Client: Which surface of the target does this minibinder cover?

Consultant: It lies across a patch of strands, neighboring loops and one helix on a DNA-binding protein from Microbacteriaceae, where hydrophobic side chains sit among charged ones. All structures and outcomes here are predictions, with no binding measurements behind them.

Client: Here is the target: MTTAILDAVQVSPFLTEAQAASRLGVVPKTLRNWRSARTGPPALRLGRSVRYHIEGLDGWALEQTAA

And the starting binder, 81 residues long: DEELEALEAGGPLSPAGIALYIRQYEREGYPELAQMLREVQRARSRRERRRVLRRYRRALRRSSPATRGMARWHMRAIAAQ

Structure prediction before any mutation:
Amino acid sequence: MTTAILDAVQVSPFLTEAQAASRLGVVPKTLRNWRSARTGPPALRLGRSVRYHIEGLDGWALEQTAA
Amino acid sequence: DEELEALEAGGPLSPAGIALYIRQYEREGYPELAQMLREVQRARSRRERRRVLRRYRRALRRSSPATRGMARWHMRAIAAQ
Repeated sequence: MTTAILDAVQVSPFLTEAQAASRLGVVPKTLRNWRSARTGPPALRLGRSVRYHIEGLDGWALEQTAA
Repeated sequence: DEELEALEAGGPLSPAGIALYIRQYEREGYPELAQMLREVQRARSRRERRRVLRRYRRALRRSSPATRGMARWHMRAIAAQ
């Protein structure tokens, strides 16, 4: 089965705060604290919600580990 | 939340999505991404869109990995046209 290919065809690269936290291995409060400190992965405020672009998130994470 | 669903359904280059991305990138401190998308909106041909792609591949080399990552989503769509 090619389930992984179907997942890769997702239209939107935007993760919720919970999904982004899970991807980074932190809790959502950590992301909220980083936003308050104006640091951490790129976030877009969309209405009353925050979304994290998955490739922006991964790029930020790579910078943290590669440095 | 309904704004988010429309955004997610629109893809990286949809007219409604591009307008929203431009506003959000400017608000959140990514003016180079907003400028790239404005130039994509103005492009009237595949050739013009590819010119935008080449220009911003060079211009974004100095940007953070996070900025380049976000740009890549849009740029892949431009390249695929």

The first round combines Y30G, in a binder loop, with P65R and W73H in helix 5. What happens?

Consultant: The modelled interface deteriorates sharply. Binder Tyr30 rested on target Pro42, Pro65 on target Gly59 and Glu63, and Trp73 on target Pro13, Phe14 and His53. The variant has no reliable placement, perhaps because so much nonpolar contact goes at once.

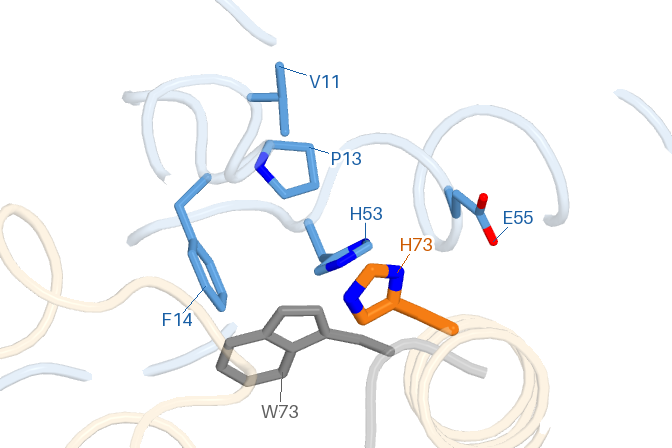
W73H near target Pro13, Phe14 and His53, with the old side chain gray, the new one orange and target residues blue. Here and below, any dashes link polar atoms that lie close in one sampled model; some don't hold up in repeat predictions, and the text doesn't count them.

Client: What about Q24N in helix 2, with G69S in helix 5?

Consultant: That scores below the start. Binder Gln24 lay against target Leu44 and Arg45, hydrogen-bonding to the Arg45 backbone, while Gly69 only grazed target His53, Glu55 and Gly56. Asparagine may be too short, or serine may crowd the surface, but the new pose is too uncertain to tell.

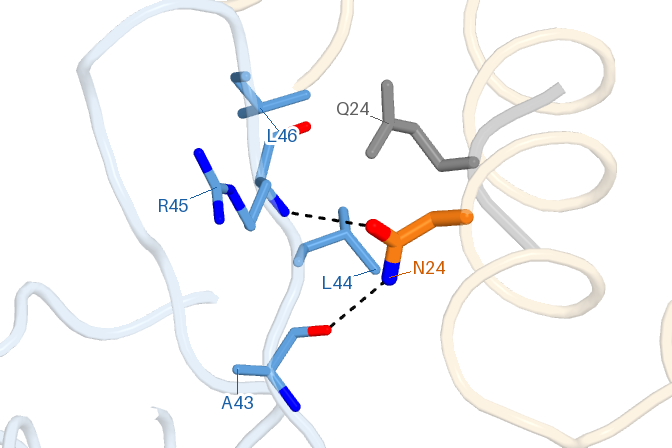
Q24N beside target Leu44 and Arg45.

Client: And D1E alone, at the binder's N-terminus?

Consultant: It is predicted to bind more weakly than the start. Binder Asp1 hydrogen-bonded to target Ser49, and with glutamate no dependable pose emerges. The charge is unchanged, so side-chain length probably matters.

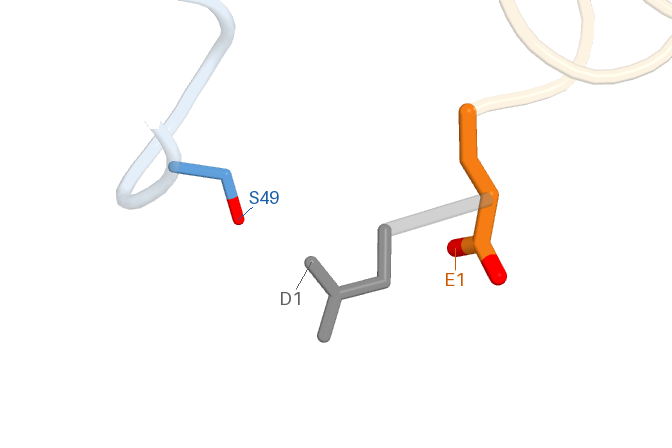
D1E overlaid on the earlier pose, near target Ser49.

Client: How do L4W and E8W in helix 1 fare?

Consultant: The pair is computed to be favorable, giving a new best design so far. Binder Trp4 keeps leucine's contacts with target Leu46 and Arg51 and adds Phe14 and Leu44. Where binder Glu8 met only target Ser12, Trp8 spans Val11 through Phe14. The broad rings plausibly bury more hydrophobic surface, outweighing losses that include the salt bridge from binder Arg72 to target Glu55.

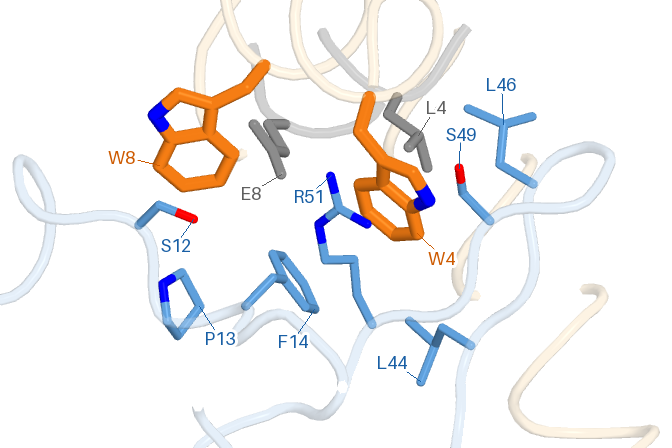
L4W and E8W with target Pro13, Phe14, Leu44, Leu46 and Arg51.

Client: On that design, what do P65R, A66N and W73H do in helix 5?

Consultant: They score far below it, with no trustworthy pose. Binder Pro65 and Ala66 sat against the target helix around Gly59, and Trp73 touched target Val9, Pro13, His53 and Glu55. Bigger residues may fit poorly against that helix, though the smaller ring could also be responsible.

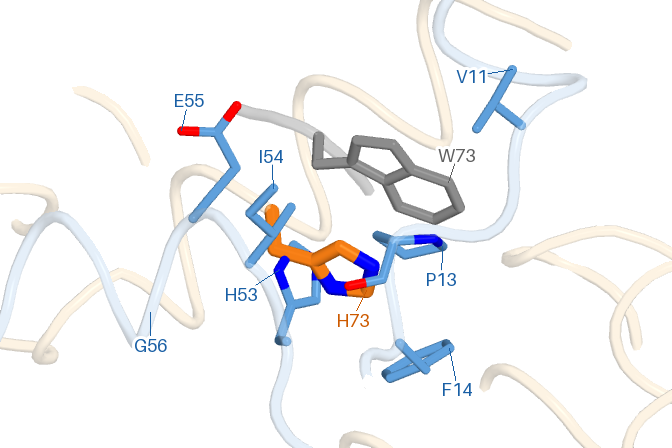
W73H overlaid on the earlier pose, near target Pro13, His53 and Glu55.

Client: Suppose the replacements are A66S and, in the preceding loop, S63K.

Consultant: The design scores about level with the best so far, and neither is kept. Binder position 63 has no lasting contact either way. Ser66 stays on target Gly56 and Gly59, trading contact with Trp60 for hydrogen bonds to Glu63, while binder Pro65 leaves target Leu62. Gains and losses may cancel.

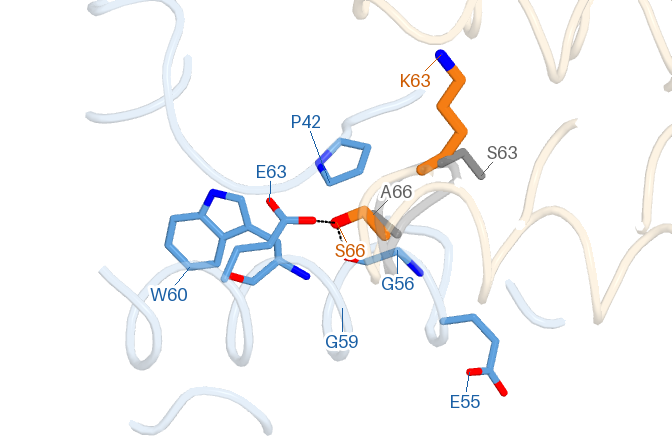
A66S and S63K with target Gly56, Gly59, Trp60 and Glu63.

Client: What comes of W8M together with M70K in helix 5?

Consultant: Much weaker binding is predicted. Binder Trp8 covered the target loop around Pro13, and Met70 nestled against target Pro42, His53, Glu55 and Gly56. The variant cannot be placed with confidence. Losing the ring or burying lysine's charge could each be costly, even with an acid nearby.

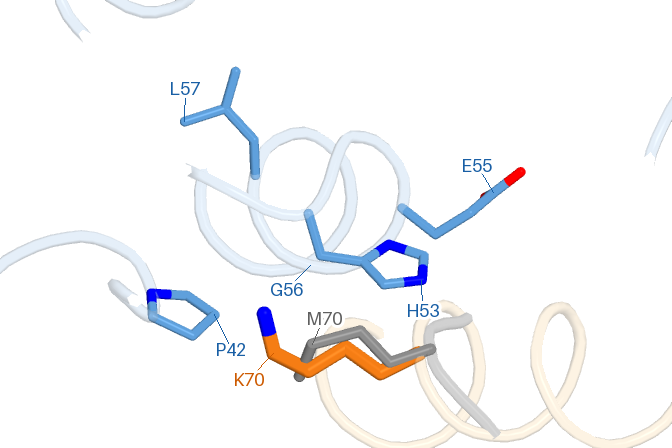
M70K overlaid on the earlier pose, among target Pro42, His53 and Glu55.

Client: How about Q24E, A66S and, also in helix 5, T67I?

Consultant: The modelled interface improves, and all three carry forward. Binder Glu24 keeps glutamine's contacts, Ser66 again hydrogen-bonds to target Glu63, and position 67 still makes no stable contact. Binder Glu3, Arg23 and Glu28 gain hydrogen bonds to the target backbone at Gly47, Arg45 and Ala43, respectively. An acid beside target Arg45 makes chemical sense, but this round cannot assign the credit.

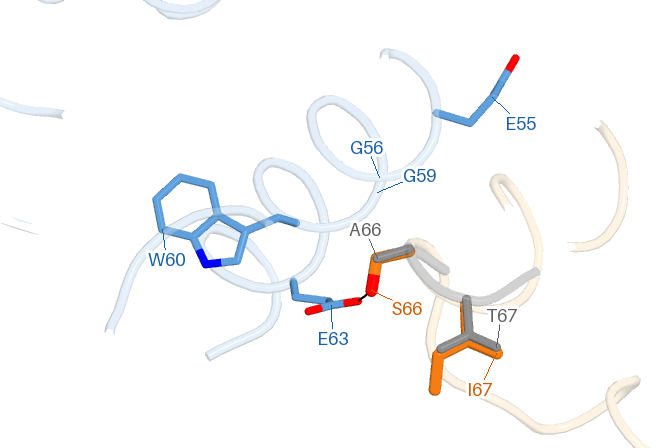
A66S and T67I near target Gly56, Gly59 and Glu63.

Client: What does W8A do by itself?

Consultant: It is computed to be strongly unfavorable against the best design so far. Binder Trp8 covered target Ser12, Pro13 and Phe14, whereas alanine holds none of them, and binder Glu3 also loses target Leu46 and Gly47. The ring seems to anchor helix 1.

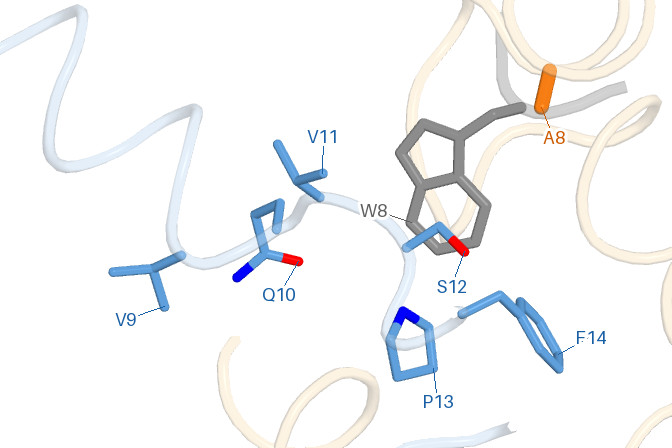
W8A facing target Ser12, Pro13 and Phe14.

Client: Next come E3T, E24T and A77Q, in helices 1, 2 and 5.

Consultant: These score far below the best design so far. Binder Thr3 only brushes target Leu46 and lacks glutamate's bond to Gly47. Thr24 keeps target Leu44 but loses Arg45, and Gln77 gives up alanine's faint contact with target Val9. Threonine may be too short to reach the target backbone from either position.

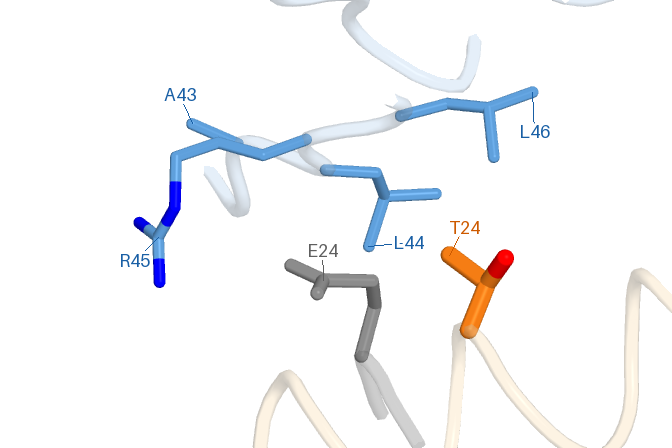
E24T beside target Leu44 and Arg45.

Client: What happens with W73F, one aromatic for another?

Consultant: The modelled interface deteriorates badly. Binder Phe73 keeps target Pro13 and His53 and exchanges Glu55 for Phe14. Elsewhere, binder Trp4 leaves target Leu44, and binder Glu3 and Glu28 lose their bonds to the target backbone. The larger indole may set how the whole binder sits.

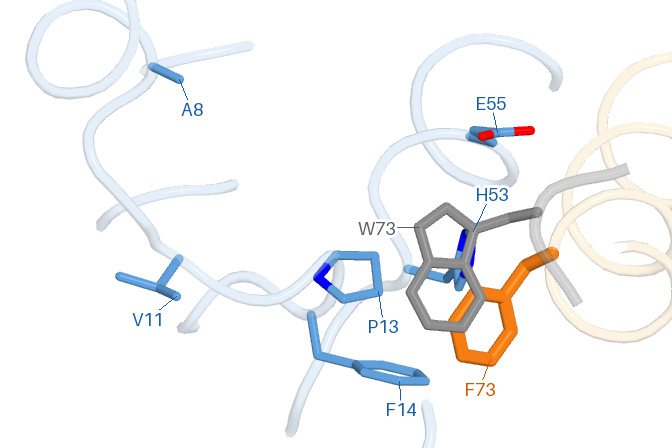
W73F among target Pro13, Phe14, His53 and Glu55.

Client: And Y25E in helix 2, with P65S and S66D?

Consultant: That variant is predicted to bind far more weakly, and its pose is unresolved. Binder Tyr25 leaned on target Leu44, while Pro65 and Ser66 fitted against the target helix at Gly59 and Glu63. Aspartate might repel Glu63, and glutamate is a poor partner for leucine, but neither effect is isolated.

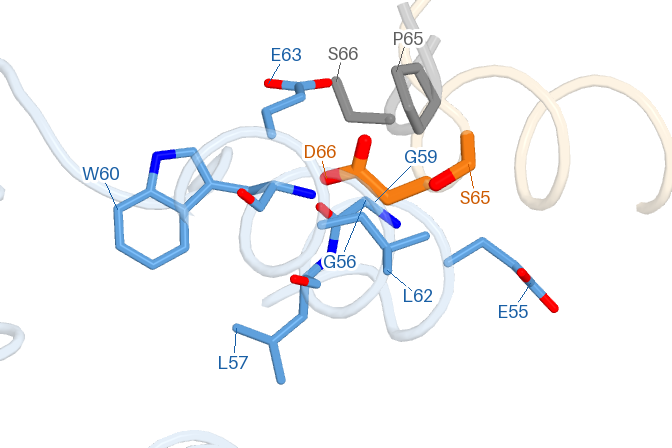
S66D and P65S overlaid on the earlier pose, near target Gly59 and Glu63.

Client: Where do D1E, W4Y and the helix 2 replacement R27Q lead?

Consultant: They score below the best design so far. Binder Glu1 loses the bond to target Ser49. Tyr4 hydrogen-bonds to target Ser12 but gives up Leu44, and binder Trp8 slips off target Phe14. Gln27 removes a positive charge near target Arg45, along with the packing there, so any relief of repulsion appears insufficient.

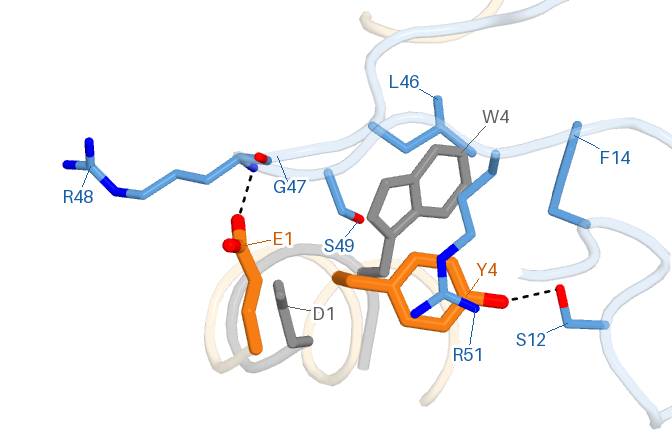
W4Y and D1E with target Ser12, Phe14, Ser49 and Arg51.

Client: What about G17M, in helix 2?

Consultant: It is predicted to bind more tightly and becomes the best design so far. Neither residue touches the target steadily, so direct contact does not explain it. Methionine favors a helix more than glycine does and may firm up the binder. Binder Glu5 gains a salt bridge to target Arg51 and Tyr21 reaches target Leu44, while binder Glu3 and Leu20 lose target Gly47 and Leu46, respectively.

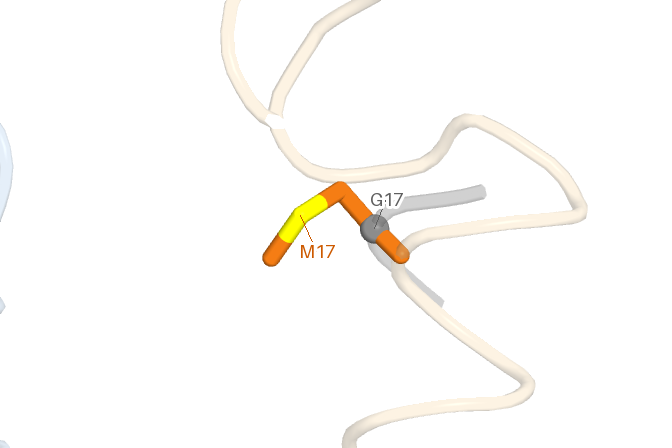
G17M, with no target residue near enough to be drawn.

Client: From there, how does W4Y fare with H74Q in helix 5?

Consultant: The combination is computed to be highly unfavorable, leaving no credible pose. Binder Trp4 lay on target Phe14, Leu44 and Arg51, whereas His74 merely skimmed target His53. That points toward the lost tryptophan, although Tyr4 never appears alone.

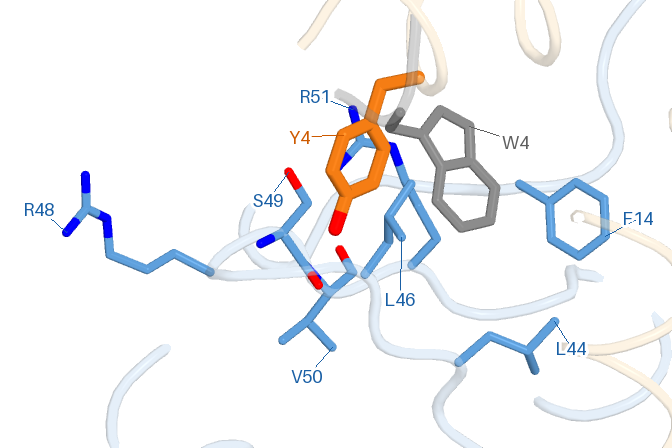
W4Y overlaid on the earlier pose, near target Phe14, Leu44 and Arg51.

Client: And W4A with P65R and the loop replacement S64F?

Consultant: The modelled interface deteriorates severely, and the binder's placement becomes uncertain. Alanine lacks the ring that covered target Phe14 and Leu44, phenylalanine lacks the hydroxyl of binder Ser64, which bonded to target Glu63, and arginine may crowd target Gly59, where proline sat. Any of these could contribute.

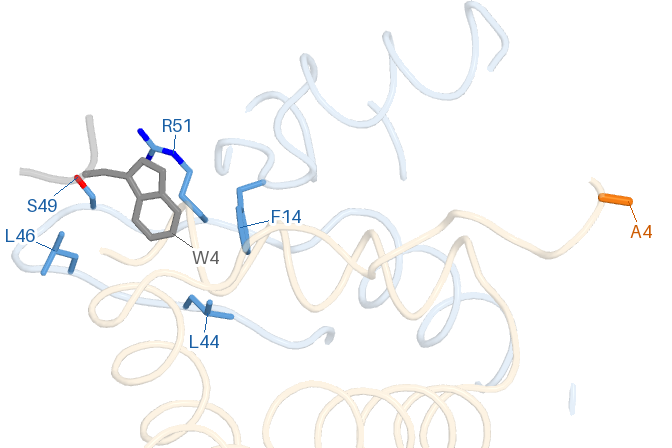
W4A overlaid on the earlier pose, near target Phe14, Leu44 and Arg51.

Client: What do E3D and L7S do in helix 1?

Consultant: They score far below the best design so far. Binder Glu3 and Leu7 both pressed against target Leu46, and their shorter replacements hold no stable contact. Binder Trp4 and Tyr21 also lose target Leu44, and Glu5 loses its bridge to target Arg51. Uncovering Leu46 plausibly loosens this whole edge.

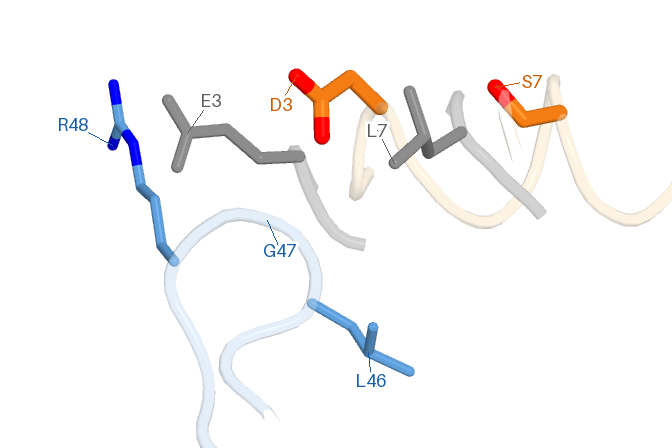
E3D and L7S near target Leu46, Gly47 and Arg48.

Client: Which design is best overall?

Consultant: The one carrying L4W, E8W, G17M, Q24E, A66S and T67I, which is predicted to bind far more tightly than the start: DEEWEALWAGGPLSPAMIALYIREYEREGYPELAQMLREVQRARSRRERRRVLRRYRRALRRSSPSIRGMARWHMRAIAAQ

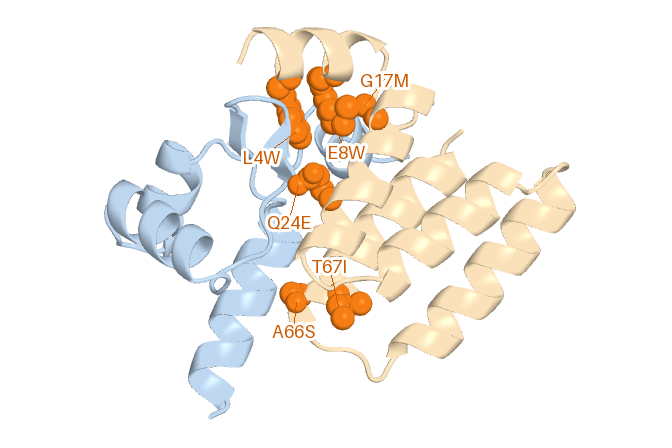
The final complex, with the target pale blue, the binder pale orange and side chains that differ from the start as orange spheres.

Client: So what does this target want from a binder?

Consultant: The predictions favor large aromatic rings around target Pro13 and Phe14. Single replacements support tryptophan at binder positions 8 and 73, where even Phe73 falls well short. Combined replacements point to binder Trp4 over target Phe14 and Leu44, and to side chains long enough to cover target Leu46 at positions 3 and 7.

Along the target strands, they favor polar groups of suitable reach: binder Asp1 for target Ser49, and glutamate or glutamine at position 24 for the target's Arg45 backbone. Against the target helix, they favor compact binder residues, namely Ser64, Pro65 and serine or alanine at 66, with Met70 alongside, though that evidence comes from grouped changes. Binder Met17 appears to help indirectly.

They argue against shrinking the tryptophans or lengthening Asp1 and, less certainly, against shortening binder residues 3, 7 and 24 or placing charges at 25, 65, 66 and 70.